# Fitting a minibinder to a glutamyl-tRNA amidotransferase

Let's begin with a methionine. It sits beside a tyrosine on a helix of our target, a glutamyl-tRNA amidotransferase from the Parcubacteria group, forming a greasy patch surrounded by charges.

Here is the target: MTEIERRLEADLITATRSKASELTVLRLLKSALHNEKIAKKASDGLAETEVIAVFRRELKKRQEAAGMYEQGGRPELAAKERGEAEVIARYLPQGPNIEEVKKVIIRIKQEQGLSGAQAIGPLTKATMTHFQGAVDGKTVSDLVREILSQP

And here is our starting 90-residue minibinder: EDFFDRAFDYLDQLRSGNSEVVRRLRKAARRFMRKRAYSFNDLDEFQDEFTEAFRELFRDADPEERFELAEIYYQLRQMVNALALELLDQ

Modelled complex:
């Protein structure tokens, strides 16, 4: 069982005993993990990267719902979804900072001999693969373009 | 079921002419409602289907329509969440 899953189980116990308001979102996270285990036929459990992916997908669902509620003039519903998103985000590792991403871009550029505008796609792809999706694709492509424009 | 009937009565009246989106959502809802036993994947697929449909509906809707769409979307999300928790407790 991954560290994230251990934290979730401990928090479920605490939230159940105190009847915390976050209990429902924690149980929905457990539901999402169960669904993923079935889908991947992972009877031995999920890898940590797979658990992170599940939680990021659940986080994105709340962020999208909040956006729709804002557009519908329902800020109270948006706030509820954002509160749930904050709970989910607490289980996720901090993404790499911009300096870490730049270092990886520069390293891959040098290792693969990539240069010029035609390298934007391959370098962006390789960088995203290195971080296993922990960074935003637009952020990476912007940094790649910046780095490739340097002499 | 009664919720779906009321929701689709409203969706059919949208001024935007999104009949293809509404038809697609109605088909997804009927498929989901016909299932005798729901899996977690069935719930996840249905949620993806109605989220995509509502994303399109919101884009074309005026502010008054968006307010009602938000209420329907909220109730769909709550229904799926409640069913997921029921499965988890089994």
């Amino acid at each position: 069982m991954t560290e994230i899953e251990r934290r979730l189980e401990a928090d479920l116990i605490t939230a159940t005993r105190s009847k915390a308001s976050e209990l429902t979102v924690l149980r929905l996270l457990k539901s999402a993990l169960h669904n993923e285990k079935i889908a991947k036929k992972a009877s031995d459990g999920l890898a940590e990267t797979e658990v992170i992916a599940v939680f990021r997908r659940e986080l994105k669902k709340r962020q999208e719902a909040a956006g729709m509620y804002e557009q519908g003039g329902r800020p109270e519903l948006a706030a509820k979804e954002r509160g749930e998103a904050e709970v989910i985000a607490r289980y996720l590792p901090q993404g790499p900072n911009i300096e870490e991403v730049k270092k990886v871009i520069i390293r891959i550029k040098q290792e693969q001999g990539l240069s010029g505008a035609q390298a934007i796609g391959p370098l962006t792809k390789a960088t995203m693969t290195h971080f296993q999706g922990a960074v935003d694709g637009k952020t990476v492509s912007d940094l790649v373009r910046e780095i490739l424009s340097q002499p | 079921e009664d919720f779906f009937d009321r929701a689709f009565d409203y969706l059919d009246q949208l001024r935007s002419g999104n009949s293809e989106v509404v038809r697609r959502l109605r088909k997804a809802a009927r498929r989901f409602m016909r299932k005798r036993a729901y899996s977690f994947n069935d719930l996840d697929e249905f949620q993806d289907e109605f989220t995509e449909a509502f994303r399109e509906l919101f884009r074309d809707a005026d502010p008054e329509e968006r307010f009602e769409l938000a209420e329907i979307y909220y109730q769909l999300r709550q229904m799926v969440n409640a069913l997921a928790l029921e499965l988890l407790d089994q």

Every structure and outcome we discuss is computed; none is measured.

That methionine is the target's Met68, and the binder's Phe54, Phe58 and Tyr73 gather around it. Binder positions 40 to 59 lie along helix 3, and 66 to 89 along helix 4. Each round changes the best binder so far, which we call the baseline.

## Asp44→Asn, Phe54→Trp, Arg55→Met and Tyr73→Met

Together, these changes are predicted to be unfavorable for binding. Binder positions 44 and 55 give up their charges, and with them salt bridges to the target's Lys61 and Glu64. Where the tyrosine covers target Ala65, Met68 and Tyr69, its replacement keeps only Tyr69. Any of these losses could matter, and we keep the starting design.

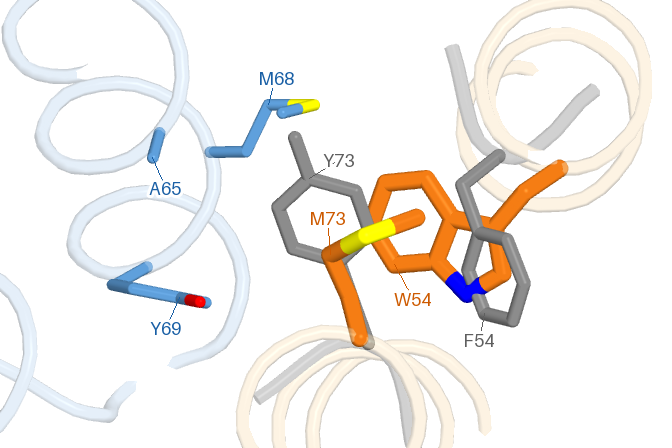
Tyr73→Met and Phe54→Trp, with old side chains gray, new ones orange, and target Ala65, Met68 and Tyr69 blue. Throughout, dashed lines are the polar contacts of just the one model drawn; only those that persist from model to model count as bonds in the text.

## Phe40→Leu, Tyr73→Phe, Asn81→Ser and Leu85→Phe

When you put these into the binder, predicted affinity roughly holds. The ring at 73 covers the same patch without its hydroxyl. The smaller residues at 40 and 81 retreat from target Ser31 and Leu28 respectively, while the binder's Phe85 adds target Thr24. Gains and losses may cancel; the baseline stays.

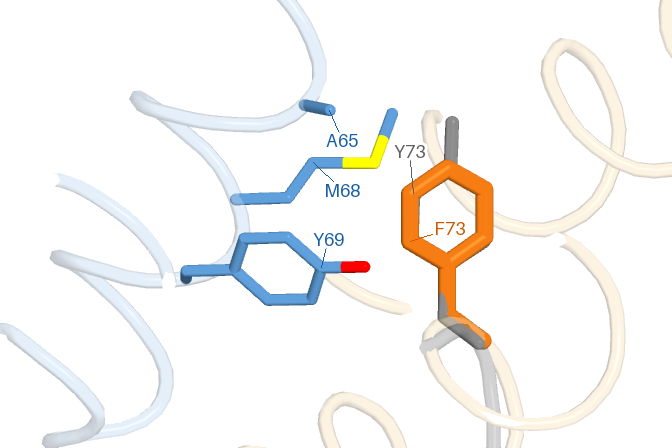
Tyr73→Phe beside target Ala65, Met68 and Tyr69.

## Phe67→Asn and Tyr73→Phe

The computed consequence of this pair: strengthened binding. Position 67 stops leaning on the target's Arg74 and hydrogen-bonds to the backbone of Gly72, in the same target loop. The binder's Phe73 preserves the tyrosine's contacts. A small amide plausibly suits exposed backbone, and a plain ring the greasy patch, though we cannot divide the credit. Both carry forward.

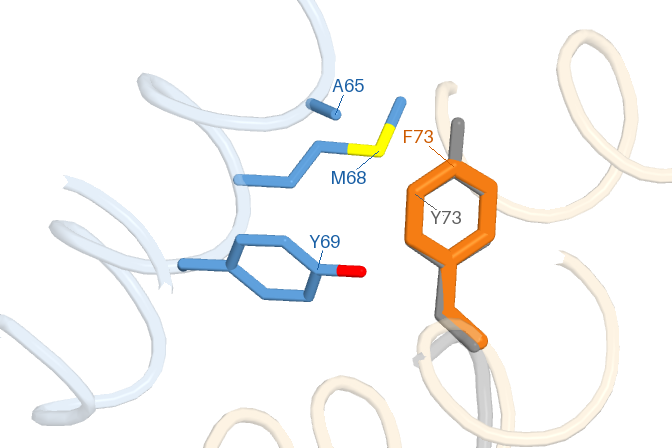
Tyr73→Phe with target Ala65, Met68 and Tyr69.

## Asn41→Tyr and Leu85→Phe

This pair is up next, and the result is a looser predicted binder than the baseline. The binder's Tyr41 gains a backbone hydrogen bond with target Asn35, and its Phe85 again reaches target Thr24, while its Leu88 loses target Lys30. These contacts don't readily explain the decline. We keep neither change.

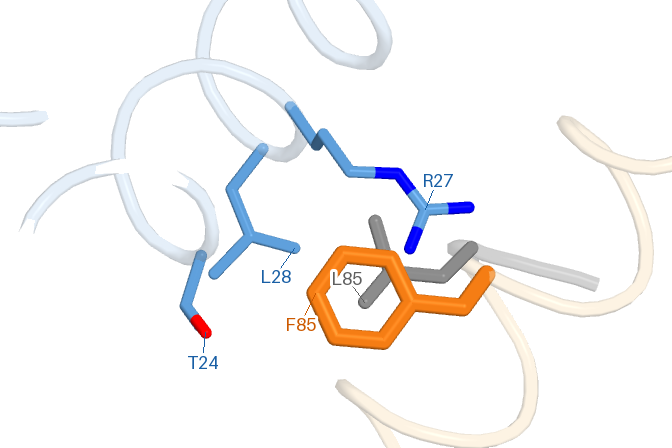
Leu85→Phe beside target Thr24, Arg27 and Leu28.

## Asp44→Arg, Phe58→His, Tyr74→Arg and Asp89→Glu

This set is predicted to be strongly unfavorable for binding. Position 44 trades a salt bridge with target Lys61 for a like-charge encounter, and the binder's new Arg74 sits near the target's own Arg74. Position 89 loses its bridge to target Arg27. The histidine hydrogen-bonds to target Met68 and Gln71, but poorer charge matching probably outweighs that. The baseline stands.

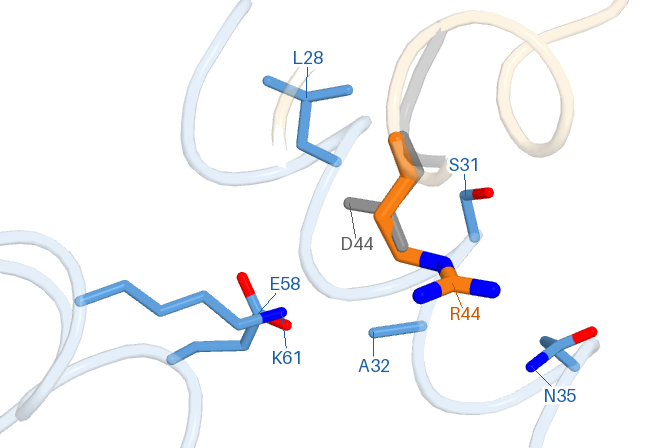
Asp44→Arg, with the old binder laid onto the new pose, near target Leu28, Ser31, Ala32, Asn35, Glu58 and Lys61.

## Asn41→Thr, Phe58→Ala, Tyr74→Val and Asp89→Tyr

Put these into the binder, and modelled affinity falls. Alanine at 58 no longer reaches target Met68, and the salt bridge from 89 to target Arg27 becomes a hydrogen bond. The valine still meets target Tyr69 and Leu77, and the threonine hydrogen-bonds to target Asn35, apparently without compensating. We leave these behind.

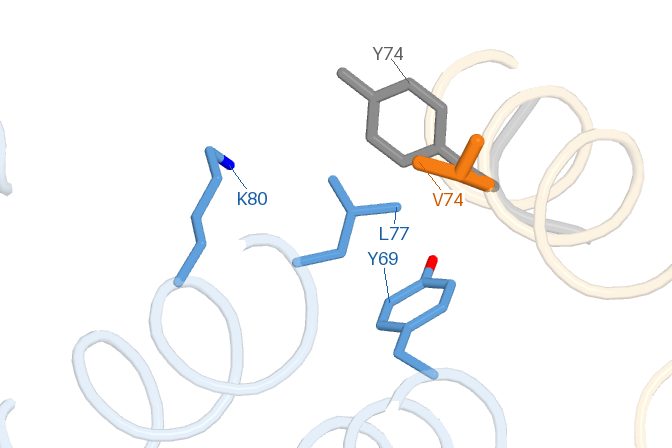
Tyr74→Val beside target Tyr69, Leu77 and Lys80.

## Leu14→Ile, Val21→Leu, Asn41→Gln and Phe58→Met

The predicted consequence here: strengthened binding. Flexible methionine at 58 stays against target Met68 while releasing target Gln71. Position 41 still only grazes target Asn35, and positions 14 and 21, in binder helices 1 and 2, remain off the interface.

Elsewhere, the binder's Asp44 and Asp48 gain salt bridges to target Arg57, and its Phe40 reaches target Ile38. Perhaps helix 3 settles differently, but no single change can claim that. All four join the baseline.

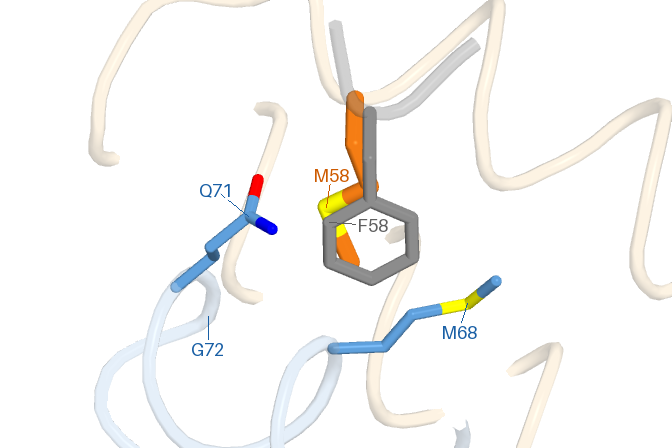
Phe58→Met beside target Met68, Gln71 and Gly72.

## Tyr38→Lys and Phe54→Val

Now we evaluate this pair, and the binder is expected to hold more loosely than the baseline. Position 38, in a binder loop, has no lasting target contact either way. Valine at 54 still meets target Met68, but offers less surface than a ring. The bridges to target Arg57 also disappear, which may contribute. Neither change stays.

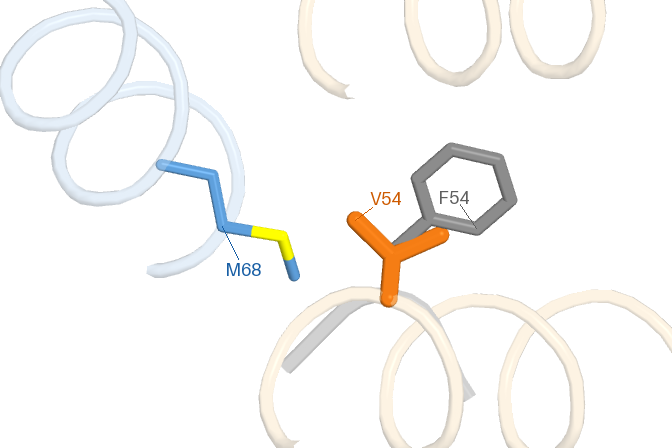
Phe54→Val beside target Met68.

## Asp48→Ser, Glu71→Asp, Arg77→Met and Leu85→Met

These changes are computed to be unfavorable for binding. Positions 48 and 77 lose their salt bridges to target Arg57 and Glu81. The shorter acid at 71 still pairs with target Arg74, and methionine at 85 adds target Thr24, so the lost charges are the likelier cause. The baseline is unchanged.

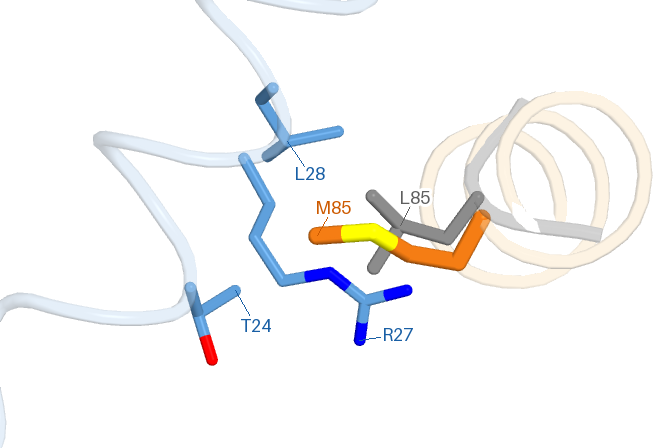
Leu85→Met beside target Thr24, Arg27 and Leu28.

## Arg66→Leu, Phe73→Met, Tyr74→Val and Arg77→Thr

When you introduce these, predicted affinity falls sharply. Threonine at 77 cannot replace the bridge to target Glu81, leucine at 66 only brushes target Gln71 and Gly72, and the bridges to target Arg57 go. Positions 73 and 74 keep their partners, though probably with a poorer fit than broad rings provide. We discard the set.

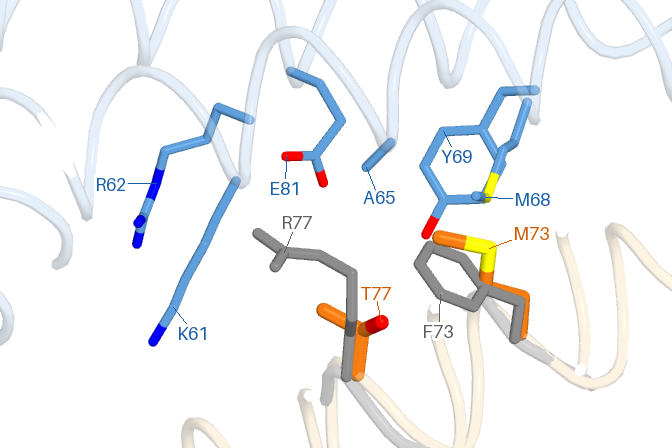
Phe73→Met and Arg77→Thr among target Lys61, Arg62, Ala65, Met68, Tyr69 and Glu81.

## Arg66→Met and Asn81→His

The modelled consequence of this pair: essentially preserved binding. Position 66 still rests against target Gln71, and 81 against target Leu28. That suggests the arginine serves mainly through its long stem, which methionine can imitate. With no clear gain, the baseline stays.

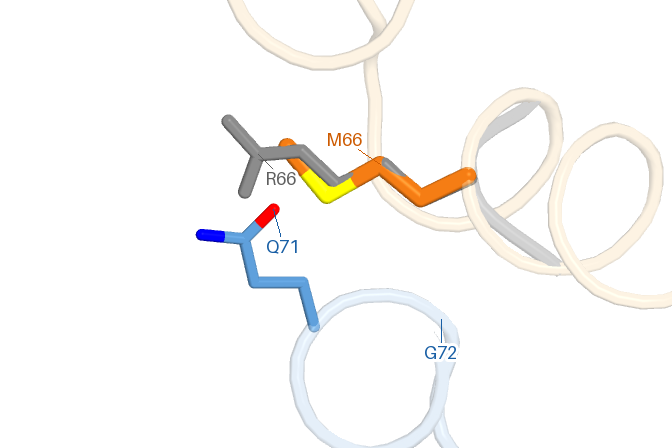
Arg66→Met beside target Gln71 and Gly72.

## Glu71→Tyr, Phe73→Arg, Leu85→Tyr and Leu88→Glu

With these under evaluation, we get a far looser predicted binder than the baseline. Arginine at 73 hydrogen-bonds to target Tyr69, but brings a charge into the greasy patch, presumably at a cost. Position 71 loses its bridge to target Arg74. Replacing the leucines also surrenders close packing along target Arg27, Leu28, Lys30 and Ser31. Nothing carries forward.

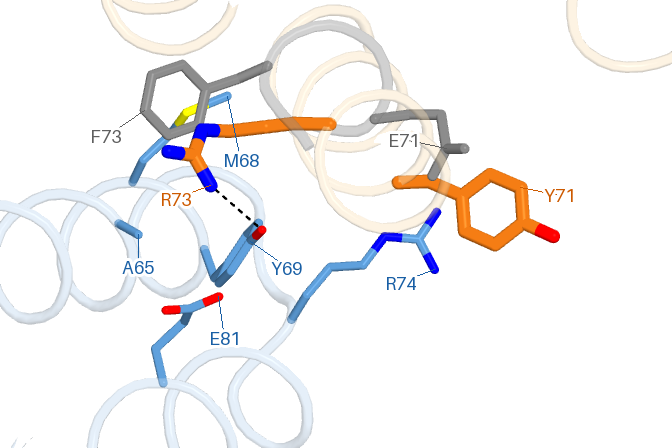
Phe73→Arg and Glu71→Tyr among target Ala65, Met68, Tyr69, Arg74 and Glu81.

## Arg66→Phe, Phe73→Met, Arg77→Met and Leu88→Tyr

This combination is predicted to be highly unfavorable for binding. The binder cannot be placed reliably, so we have no new contacts to interpret. Removing the ring over target Met68 and the charge facing target Glu81 might be responsible, but that is conjecture. We keep the baseline.

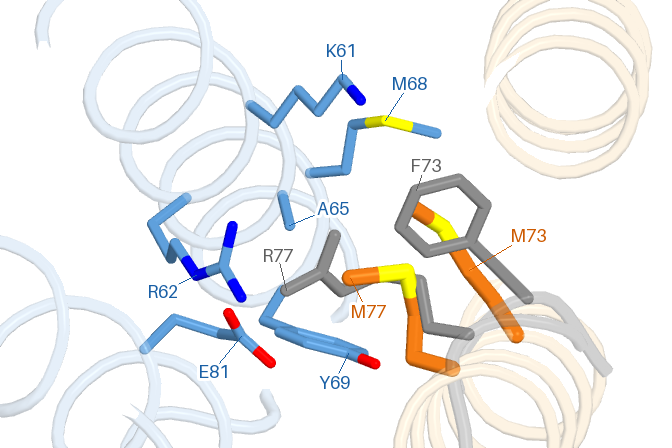
Arg77→Met and Phe73→Met with target Lys61, Arg62, Ala65, Met68, Tyr69 and Glu81.

## Asp48→Leu and Phe54→Tyr

Put this pair in, and computed affinity falls. The tyrosine stays against target Met68 and adds a hydrogen bond to its backbone, but the binder's Met58 loses its hold there, perhaps through crowding. Leucine at 48 has no partner, and the bridges to target Arg57 vanish. We adopt neither.

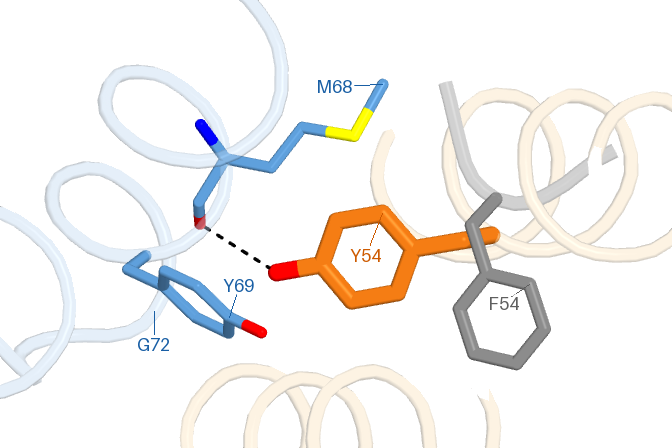
Phe54→Tyr beside target Met68, Tyr69 and Gly72.

## Ala70→Glu and Asn81→Gln

The expected consequence of these two: weakened binding. Where alanine merely skims the surface, glutamate presses against target Tyr69 and Gly72 and forms a salt bridge with target Arg74. Position 81 keeps target Leu28. Yet the binder's Phe40 loses target His34 and Ile38, so the added bulk may shift the whole binder. The baseline remains.

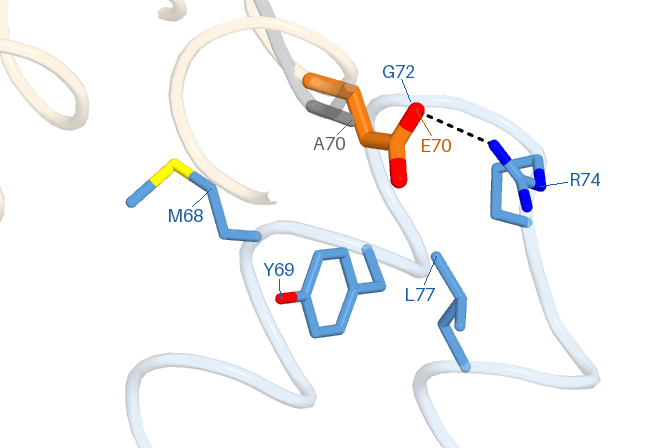
Ala70→Glu among target Met68, Tyr69, Gly72, Arg74 and Leu77.

## Asp48→Arg, Arg55→Lys, Arg59→Lys and Val80→Thr

We turn to this set, and the binder is predicted to be about as tight as the baseline. Lysine at 55 keeps the bridge to target Glu64 and adds contact with target Met68; positions 59 and 80 remain uninvolved. The bridges to target Arg57 are lost, so they are evidently either dispensable or compensated for here. The baseline stays.

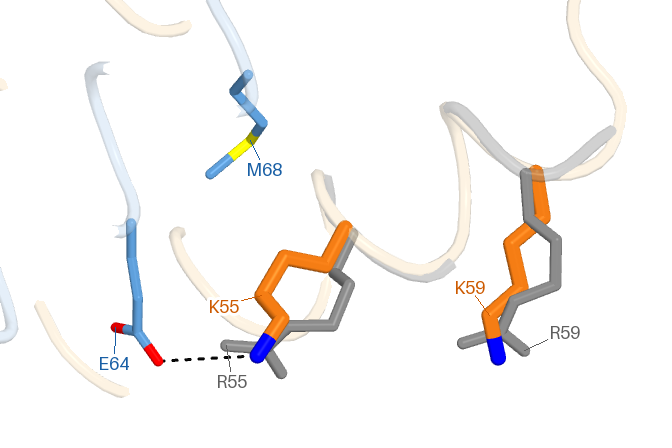
Arg55→Lys and Arg59→Lys with target Glu64 and Met68.

## Asp44→Glu and Arg55→Lys

This pair is predicted to be roughly neutral for binding. Both changes conserve charge, and the bridges to target Lys61 and Glu64 survive, which may explain the tolerance. Again the lysine reaches target Met68, and again the links to target Arg57 go without evident penalty. We retain the baseline.

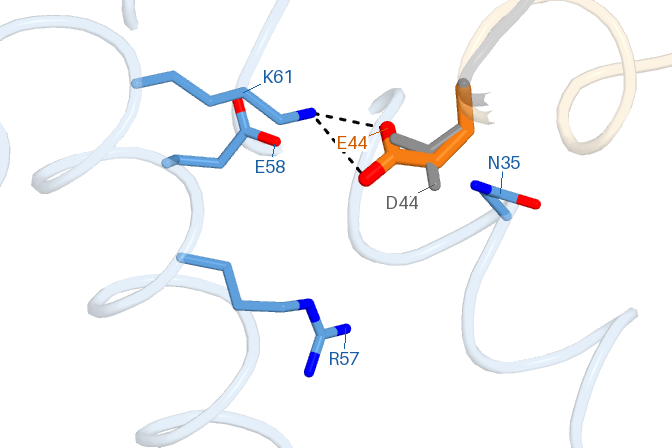
Asp44→Glu among target Asn35, Arg57, Glu58 and Lys61.

## What this target wants

Our best design carries Leu14→Ile, Val21→Leu, Asn41→Gln, Phe58→Met, Phe67→Asn and Tyr73→Phe. It is predicted to bind better than the start, with a confidently modelled interface.

Here is its sequence: EDFFDRAFDYLDQIRSGNSELVRRLRKAARRFMRKRAYSFQDLDEFQDEFTEAFRELMRDADPEERNELAEIFYQLRQMVNALALELLDQ

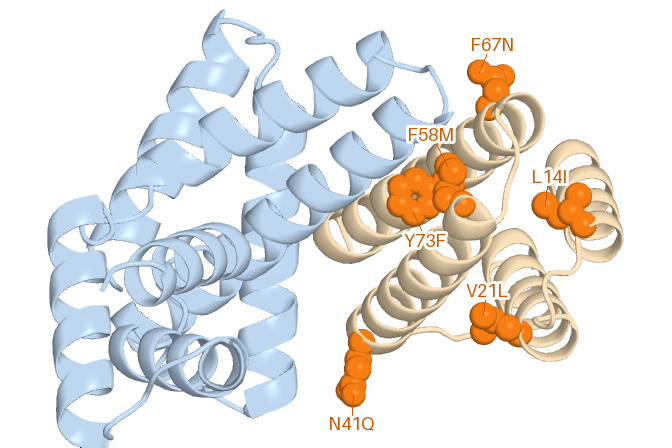
The whole final complex, with the target pale blue, the binder pale orange, and side chains that differ from the start as orange spheres.

Because changes always arrive in groups, the preferences we take away are inferences. At the center, the predictions favor hydrophobic cover for target Met68 and Tyr69, supplied by the binder's Phe54, Met58, Phe73 and Tyr74. Beside the target's loop, they favor a small hydrogen-bonding residue at binder position 67 and little bulk at 70. The binder's Phe40, Leu85 and Leu88 extend the packing along the target's stretch from Arg27 to Ile38.

Around that center, they favor complementary charges: acids at binder positions 44, 71 and 89 for target Lys61, Arg74 and Arg27, and bases at 55 and 77 for target Glu64 and Glu81. Binder positions 48, 66 and 81 appear more forgiving.

The predictions argue against arginine at binder positions 44, 73 or 74, against stripping out the central rings, and against removing the charge at 77. They also suggest that a new hydrogen bond or salt bridge is a poor trade when it costs packing across the rest of the interface.